# Reshaping a helical minibinder against a Mycobacteriales toxin

The starting design is a 76-residue minibinder with two main helices, and modelling cannot place it reliably on its target, a toxin from Mycobacteriales. All structures and binding effects here come from computation, not experiment.

Target: MGHIEATRDLSAAPEELWAIISDPQTWDKWFTVHDRWLDQPPATLTPGARLTAKIVMLNMANKIEWTVKAVDAPTALALGGTGMAGVKADFTFTIQPSGAGSTFTVSGDFEGALVKGALAKAVEKDGLRQLDKTLSQLDELASAAV

Starting binder: SNLTPAERAALIAKLKQDIAHQKELIQADESKMQMVRDSPDPDSPDNQALLRAFHASKVRTEAELAETKARLAALQ

The two are predicted to dock like this:
């Protein structure tokens, strides 16, 4: 099983970050692995909801079906995803108050051929790079909201 | 049609961008398949699953590319 994780202190308050990550319409602006929704996502994420997306990782376009595992506003969002070749990807986003801002953590757990085959190290390295970029884009988006 | 000149121009630009992206994804899938073929154990079940996944991705993107090209041609 592969595991990636990134944590960053952000100046935005927890509720501001939650308003962004809980809205599927924003994901192309901060979640860098996300390319587009393949069906219309719900306006509100609820446990058990299924969403279908095109994601790009290591320049590989894939269809993924997300299932919302948990929604604990404004603190946590957990997703389970399944894609081609038996790839499973679980993502957890957590937001904790930190002074006037927040500590934001994103983690991913992966199973399947992409984490066992010849490209496993490259996928892990790309995943860590993507999480760093995701946190930077989230920070920029939340800061622009004034 | 109901497209304004500005809307049509924007759609044409988007379709051209989609074509460029699709060509890059096809090239990337070919390169990734070659990396797996050049690895120490390309016949392993895990590596064979990777090769099948990259090939399927390439075929899907080639179909999308053909469709995008057809849409662009219809607007020009």
């Amino acid at each position: 099983m592969g595991h990636i994780e990134a944590t960053r202190d952000l100046s935005a308050a927890p509720e501001e970050l939650w308003a962004i990550i809980s809205d599927p319409q924003t994901w192309d602006k901060w979640f860098t692995v996300h390319d587009r929704w393949l069906d219309q996502p719900p306006a509100t994420l609820t446990p058990g909801a299924r969403l279908t997306a095109k994601i790009v990782m290591l320049n590989m376009a894939n269809k993924i079906e997300w299932t919302v595992k948990a929604v604990d506003a404004p603190t946590a969002l957990a997703l389970g995803g399944t894609g081609m070749a038996g790839v499973k990807a679980d993502f957890t986003f957590t937001i904790q108050p930190s002074g006037a801002g927040s500590t934001f953590t994103v983690s991913g757990d992966f199973e399947g051929a992409l984490v066992k085959g010849a490209l496993a190290k490259a996928v892990e390295k790309d995943g860590l790079r993507q999480l760093d970029k995701t946190l930077s884009q989230l920070d920029e988006l939340a800061s622009a909201a004034v | 049609s109901n497209l304004t000149p500005a809307e049509r121009a924007a759609l044409i630009a988007k379709l051209k961008q989609d074509i460029a992206h699709q060509k890059e994804l096809i090239q990337a899938d070919e390169s990734k398949m070659q990396m797996v073929r050049d690895s120490p154990d390309p016949d392993s079940p895990d590596n064979q699953a990777l090769l099948r996944a990259f090939h399927a991705s390439k075929v899907r993107t080639e179909a999308e590319l053909a469709e995008t090209k057809a849409r662009l041609a219809a607007l020009q």

Each variant is built on, and compared with, the incumbent, the best design so far. Replacements are always in the binder.

## Variant 1

Q: Lys32Phe changes helix 1 and Leu50Glu helix 2, where neither original residue has known contacts. Would you expect the pair to destabilise the complex?

A: Yes, the complex is likely destabilised. The binder still has no dependable placement, so contacts cannot explain the result or apportion blame.

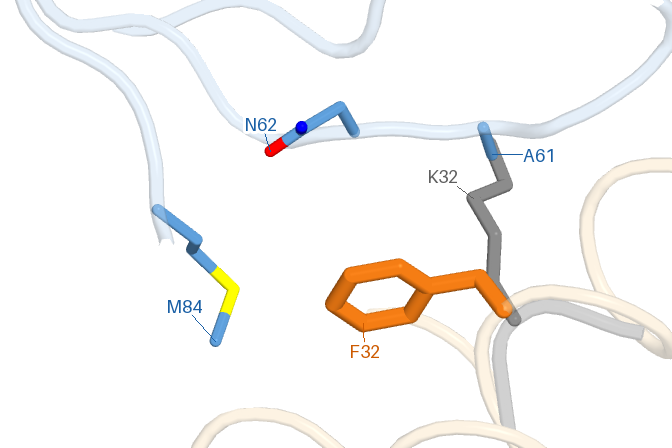
Lys32Phe near target Ala61, Asn62 and Met84, with the old binder overlaid on the new pose; close-ups show old side chains gray, new ones orange and target residues blue. Dashes in these pictures mark polar contacts in a single prediction; the text follows the consensus of the predictions, so the two can differ.

## Variant 2

Q: Asp46Asn and Arg60His alter charged helix 2 residues whose partners are unknown. Should this variant bind better or worse?

A: Worse; predicted binding drops. Its position remains uncertain, leaving no structural explanation.

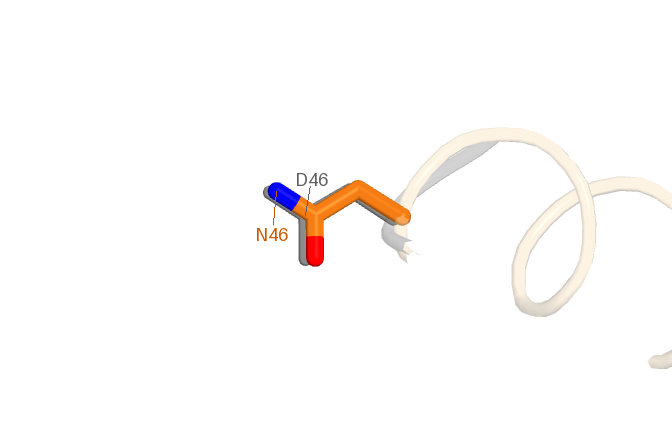
Asp46Asn, with the old binder overlaid on the new pose and no target residue close enough to draw.

## Variant 3

Q: Gln17Glu and Ala28Ser replace helix 1 residues with no established contacts. How is the favourability of binding affected?

A: It is predicted to go up, and this variant becomes the incumbent. A defined pose emerges, with Ser28 hydrogen-bonding to the backbone of target Ala61, in a strand, while Glu17 finds no consistent partner. The new hydroxyl may help locate the helix, but neither replacement is tested alone.

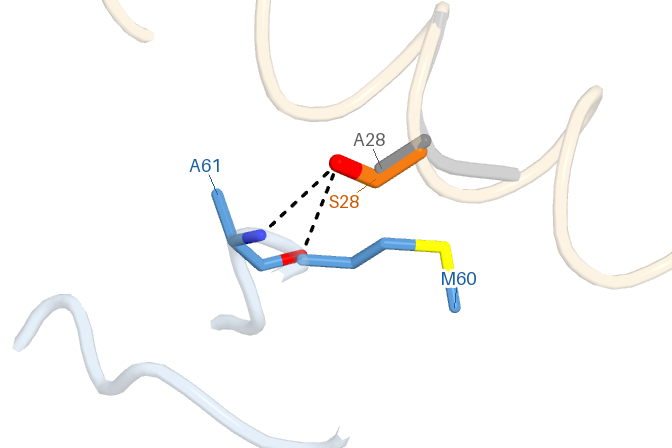
Ala28Ser beside target Met60 and Ala61, with the old binder overlaid on the new pose.

## Variant 4

Q: Lys32, in helix 1, rests against target Met60 and hydrogen-bonds to target Asn62. Is Lys32Met a stronger binder, a weaker one, or no change?

A: Essentially no predicted change, so the incumbent stays. Met32 touches target Met60 and Leu119, and binder Phe54 reaches target Met84. Extra nonpolar contact may just offset the lost hydrogen bond.

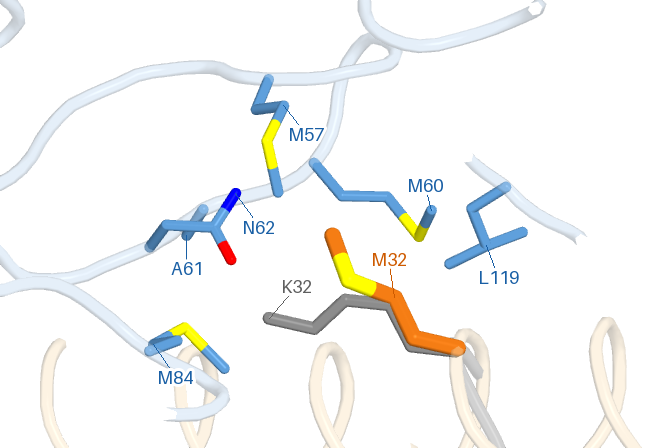
Lys32Met among target Met60, Asn62, Met84 and Leu119.

## Variant 5

Q: Leu25, in helix 1, lies along target strand residues Ala61, Asn62 and Lys63. Is Leu25Phe an improvement or a regression?

A: A large predicted improvement, and the new incumbent. Phe25 keeps those neighbours and adds target Leu38, Lys54 and Met84. Binder Lys14 gains a salt bridge to target Asp39 and a hydrogen bond to the Leu38 backbone, and binder Ser57 meets target Ala85. Binder His21 loses contact with target Arg36 and its hydrogen bond to Lys54. The broad ring probably covers a surface, including the hydrocarbon stems of lysines, that leucine only partly fills.

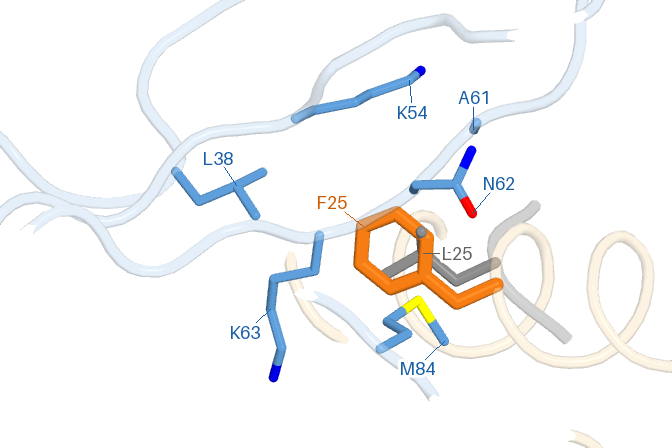
Leu25Phe amid target Leu38, Lys54, Ala61, Asn62, Lys63 and Met84.

## Variant 6

Q: Phe25Gln puts an amide where the ring spans target Leu38, Lys54, Ala61 to Lys63, and Met84. Would you expect it to destabilise the complex?

A: Yes, the complex is likely much less stable, and the pose becomes uncertain. A flexible polar chain presumably cannot replace the ring's nonpolar surface.

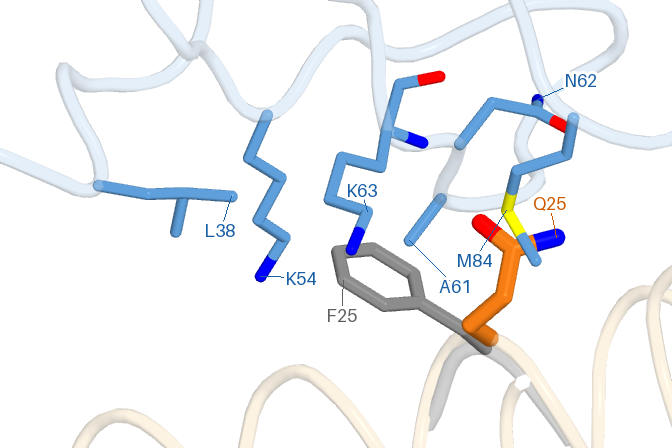
Phe25Gln overlaid on the earlier pose, near target Leu38, Lys54 and Ala61.

## Variant 7

Q: Ser28 hydrogen-bonds to the backbone of target Ala61. Would a Ser28Lys variant bind better or worse?

A: Far worse, by prediction, with no reliable docking. Where helix 1 runs so close to the strand, lysine probably lacks room, and it brings a charge near target Lys54.

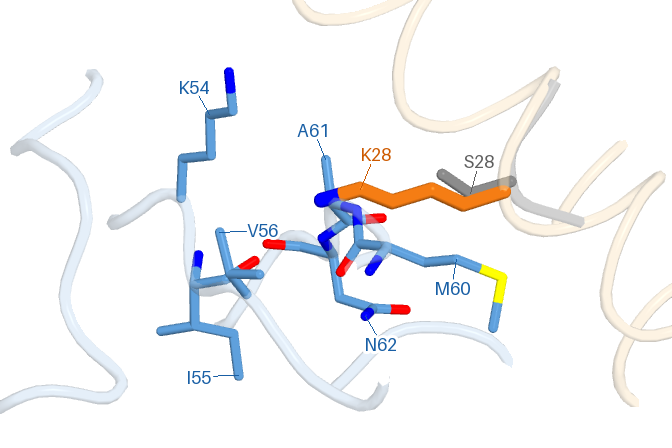
Ser28Lys overlaid on the earlier pose, near target Lys54, Met60 and Ala61.

## Variant 8

Q: Asn47, in helix 2, touches target loop residues Gly117 and Ala118, hydrogen-bonding to the latter's backbone. How does Asn47Tyr affect the favourability of binding?

A: It goes down sharply in the model. Tyr47 touches target Gly117 and Leu119 and bonds to the Ala118 and Leu119 backbones, but the binder shifts. Despite gains at binder His21 and Ser28, Lys14 loses its links to target Leu38 and Asp39, and binder Phe25 leaves target Met84. Accommodating the ring seems to disturb distant contacts.

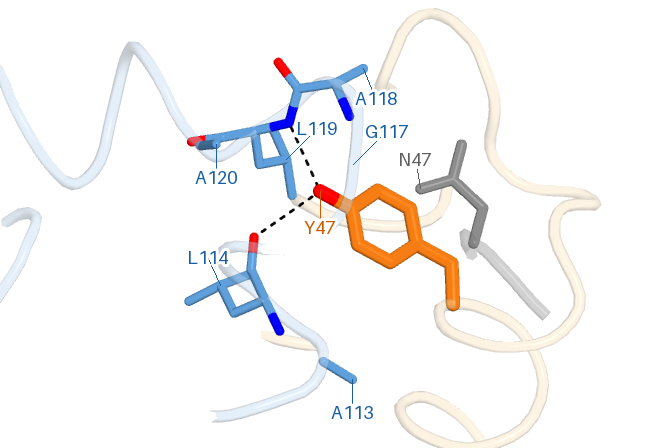
Asn47Tyr beside target Gly117, Ala118 and Leu119.

## Variant 9

Q: Phe25Asp places a carboxylate where the ring contacts target Leu38, Lys54, Lys63 and their neighbours. Stronger binder, weaker binder, or no change?

A: A much weaker predicted binder, without a settled pose. Any attraction to the lysines apparently cannot repay the lost packing and the cost of taking a charge out of water.

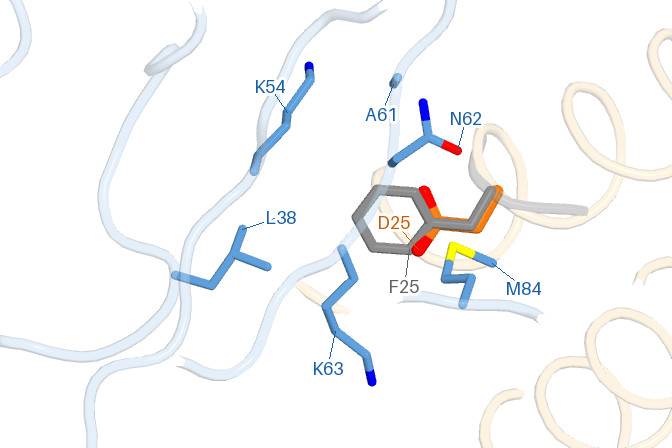
Phe25Asp overlaid on the earlier pose, near target Leu38, Lys54 and Lys63.

## Variant 10

Q: Asn47Trp replaces the amide that bonds to the backbone of target Ala118. Improvement or regression?

A: A large predicted regression. Trp47 touches Ala118 without that bond, and binder Lys32 and Val36 lose target Leu119, although some contacts form elsewhere. Taken with tyrosine, this suggests that the loop accommodates big rings poorly.

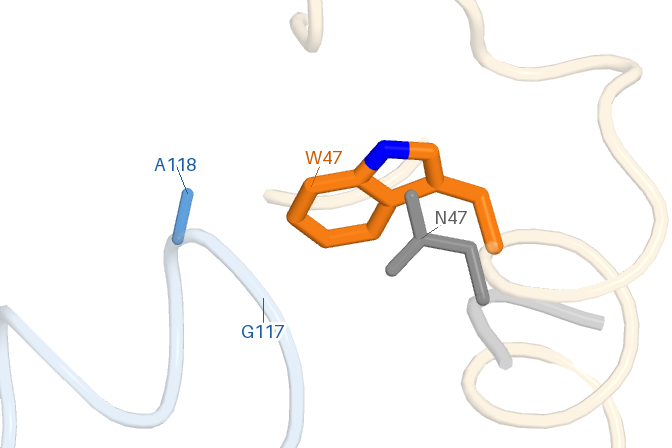
Asn47Trp beside target Gly117 and Ala118.

## Variant 11

Q: In helix 1, His21 leans on target Leu38 and Lys54, while Ser31 grazes target Met60. Would you expect His21Glu with Ser31Trp to destabilise the complex?

A: Yes, it is likely destabilised substantially. Glu21 forms a salt bridge with target Arg36 and Trp31 settles against Met60, but binder Lys14 loses target Leu38 and Asp39, and binder Phe25 loses target Met84. Those losses may outweigh the gains; either replacement could be responsible.

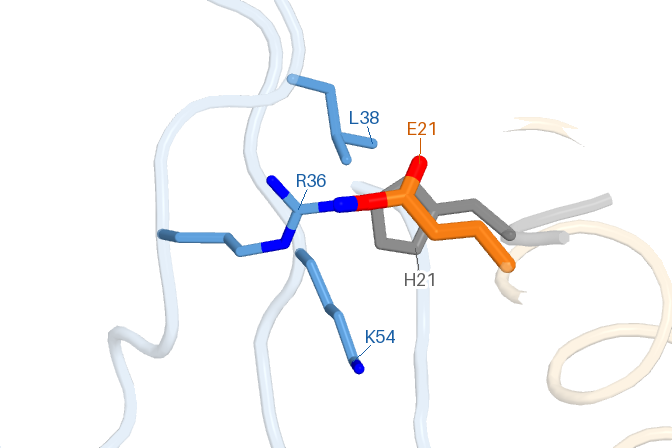
His21Glu near target Arg36, Leu38 and Lys54.

## Variant 12

Q: Val36, late in helix 1, contacts Leu119 in a target helix. Would a Val36Trp variant bind better or worse?

A: Much worse; predicted binding falls steeply. Trp36 still touches Leu119, but binder Lys32 no longer does. Binder Asp46 loses target Lys116, and binder Asn47 its backbone bond, while binder Leu50 and Phe54 find other loop contacts. The bulky indole probably upsets the fit around this loop.

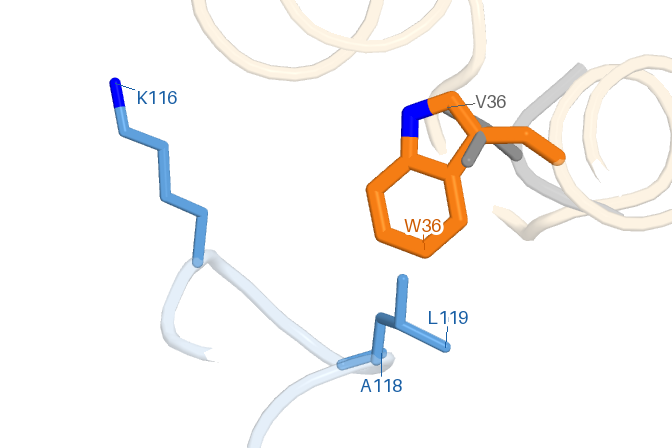
Val36Trp near target Lys116, Ala118 and Leu119.

## Variant 13

Q: Glu24, in helix 1, forms a salt bridge with target Lys54 and touches target Ala61. How does Glu24Leu affect the favourability of binding?

A: It is computed to go down. Leu24 retains Ala61 but cannot pair with lysine, and the binder's contacts from Phe25 to target Met84 and Ser57 to target Ala85 disappear. Charge pairing appears more useful here than added hydrophobicity.

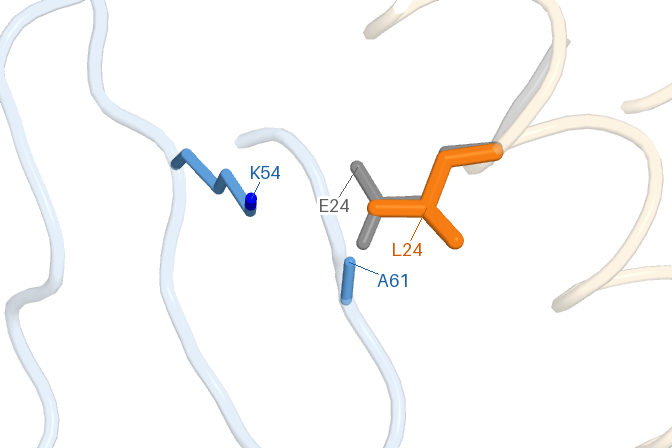
Glu24Leu beside target Lys54 and Ala61.

## Variant 14

Q: Leu50, in helix 2, nestles among target Ala113, Leu114, Gly117 and Leu119. Is Leu50Arg stronger, weaker, or unchanged?

A: A weaker binder, as modelled. Arg50 hydrogen-bonds to the backbones of target Ala113 and Lys116 but gives up Leu114, Gly117 and Leu119, and binder Asn47 loses its backbone bond. This patch seems to prefer a nonpolar occupant, which could also bear on the earlier variant containing Leu50Glu.

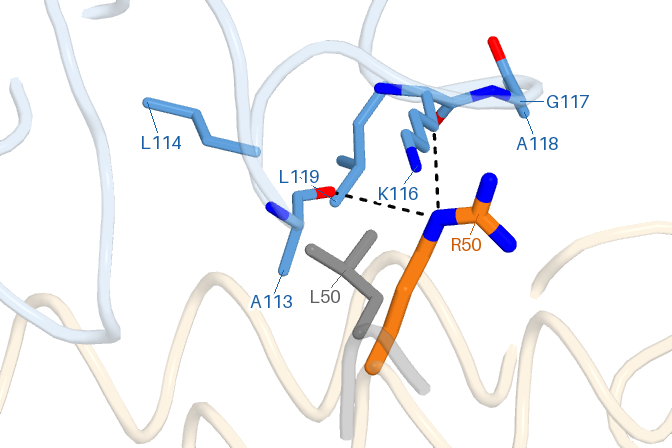
Leu50Arg among target Ala113, Leu114, Lys116 and Leu119.

## Variant 15

Q: Ser57, in helix 2, touches target loop residue Ala85. Is Ser57Tyr an improvement or a regression?

A: Neither; it is predicted to perform on par, and is not kept. Tyr57 lies against target Gly83 and Met84 instead, and Met84 exchanges binder Phe25 for binder Lys32. Contacts appear to be traded without net benefit.

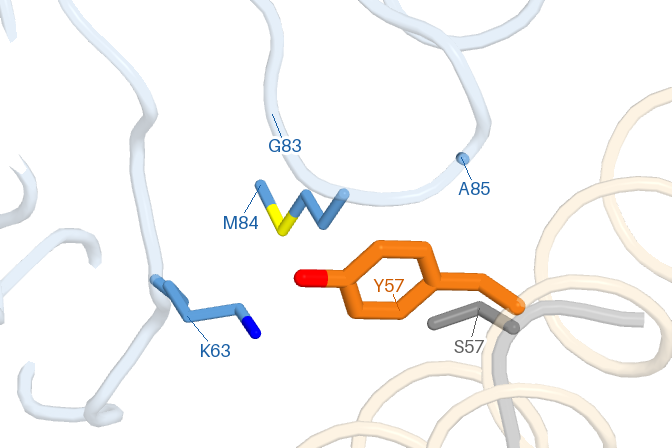
Ser57Tyr near target Gly83, Met84 and Ala85.

## Variant 16

Q: Lys32 now touches target Met60 and Leu119 and hydrogen-bonds to target Asn62. Would you expect Lys32Phe alone to destabilise the complex?

A: No, the complex is likely stabilised, and this becomes the incumbent. Phe32 gives up the hydrogen bond but sits among target Leu58, Met60, Met84 and Leu119. Target Met60 exchanges binder Met35 for Ser31, while binder Phe25 loses target Met84 and binder Ser57 loses target Ala85. The ring probably fills this hydrophobic cluster better than lysine or methionine. Its earlier poor showing came alongside Leu50Glu, in a binder with no settled pose.

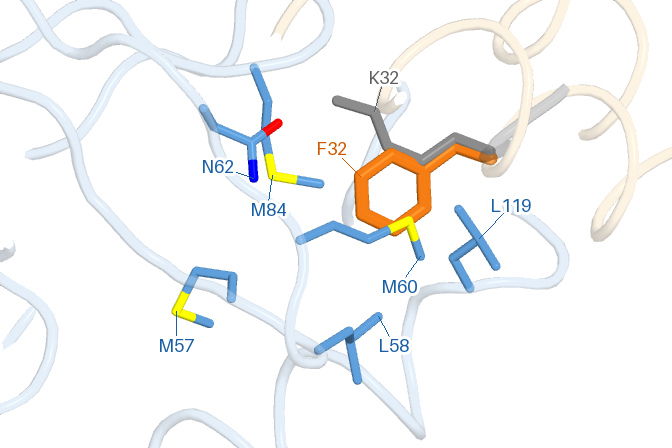
Lys32Phe among target Leu58, Met60, Met84 and Leu119.

## Variant 17

Q: In helix 1, Lys14 engages target Leu38 and Asp39, and Phe25 covers target Leu38, Lys54 and Ala61 to Lys63. Would Lys14Met with Phe25Ser bind better or worse?

A: Far worse in the prediction, with no trustworthy placement. Methionine cannot form the salt bridge, and serine offers little packing surface. The other results at position 25 suggest that losing the ring could suffice, but Lys14Met is not tested separately.

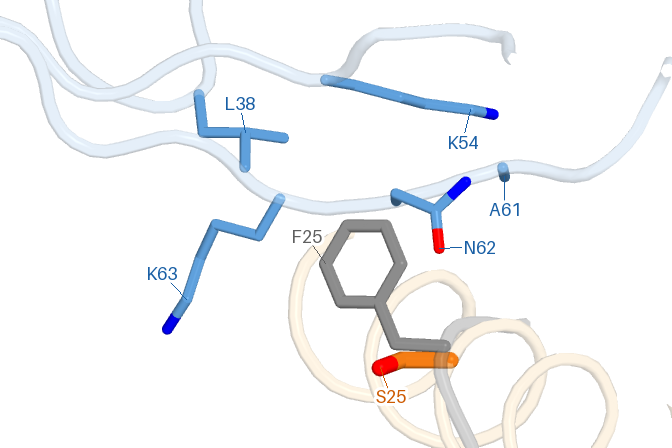
Phe25Ser overlaid on the earlier pose, near target Leu38, Lys54 and Ala61.

## Variant 18

Q: Phe25Val puts a branched nonpolar side chain where the ring meets target Leu38, Lys54 and Ala61 to Lys63. How is the favourability of binding affected?

A: It is predicted to drop sharply. Val25 only brushes target Ala61 and Asn62, though binder His21 picks up target Lys54. Hydrophobicity alone seems insufficient without the size to span the site.

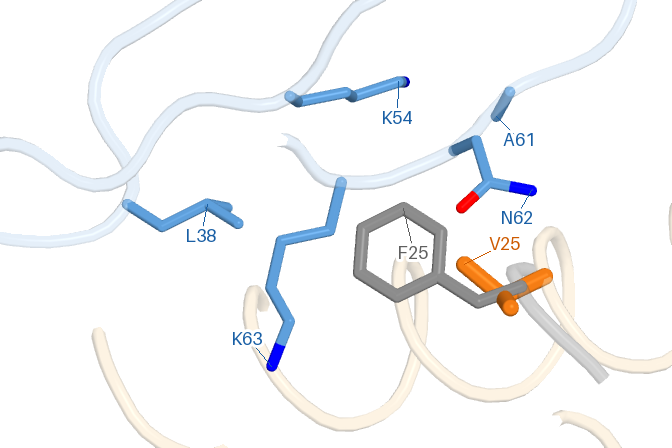
Phe25Val near target Leu38, Lys54, Ala61, Asn62 and Lys63.

## What this target wants

The best design is variant 16, carrying Gln17Glu, Leu25Phe, Ala28Ser and Lys32Phe. It has a confidently modelled interface and is predicted to bind far better than the start.

Final binder: SNLTPAERAALIAKLKEDIAHQKEFIQSDESFMQMVRDSPDPDSPDNQALLRAFHASKVRTEAELAETKARLAALQ

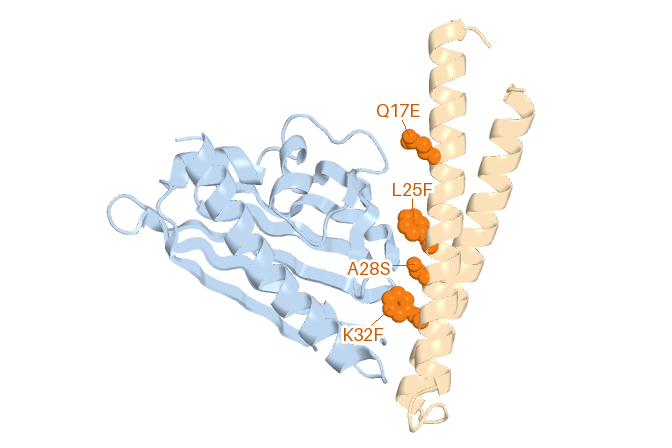
The final complex, with the target pale blue, the binder pale orange and side chains changed from the start as orange spheres.

The predictions favour aromatic anchors on helix 1: Phe25 over target Leu38, Lys54 and Ala61 to Lys63, and Phe32 in the cluster of target Leu58, Met60, Met84 and Leu119. Between them, small polar Ser28 suits the target backbone at Ala61. Binder Glu24 pairs with target Lys54; binder Lys14 with target Asp39 and binder Glu64 with target Lys63 also form salt bridges, though their worth is not isolated.

Around target Ala113 to Leu119, the predictions favour moderate size: nonpolar Val36 and Leu50, and Asn47 for its backbone hydrogen bond. They argue against small or polar residues at binder position 25, lysine at 28, large rings at 36 or 47, arginine at 50, and exchanging the acid at 24 for leucine.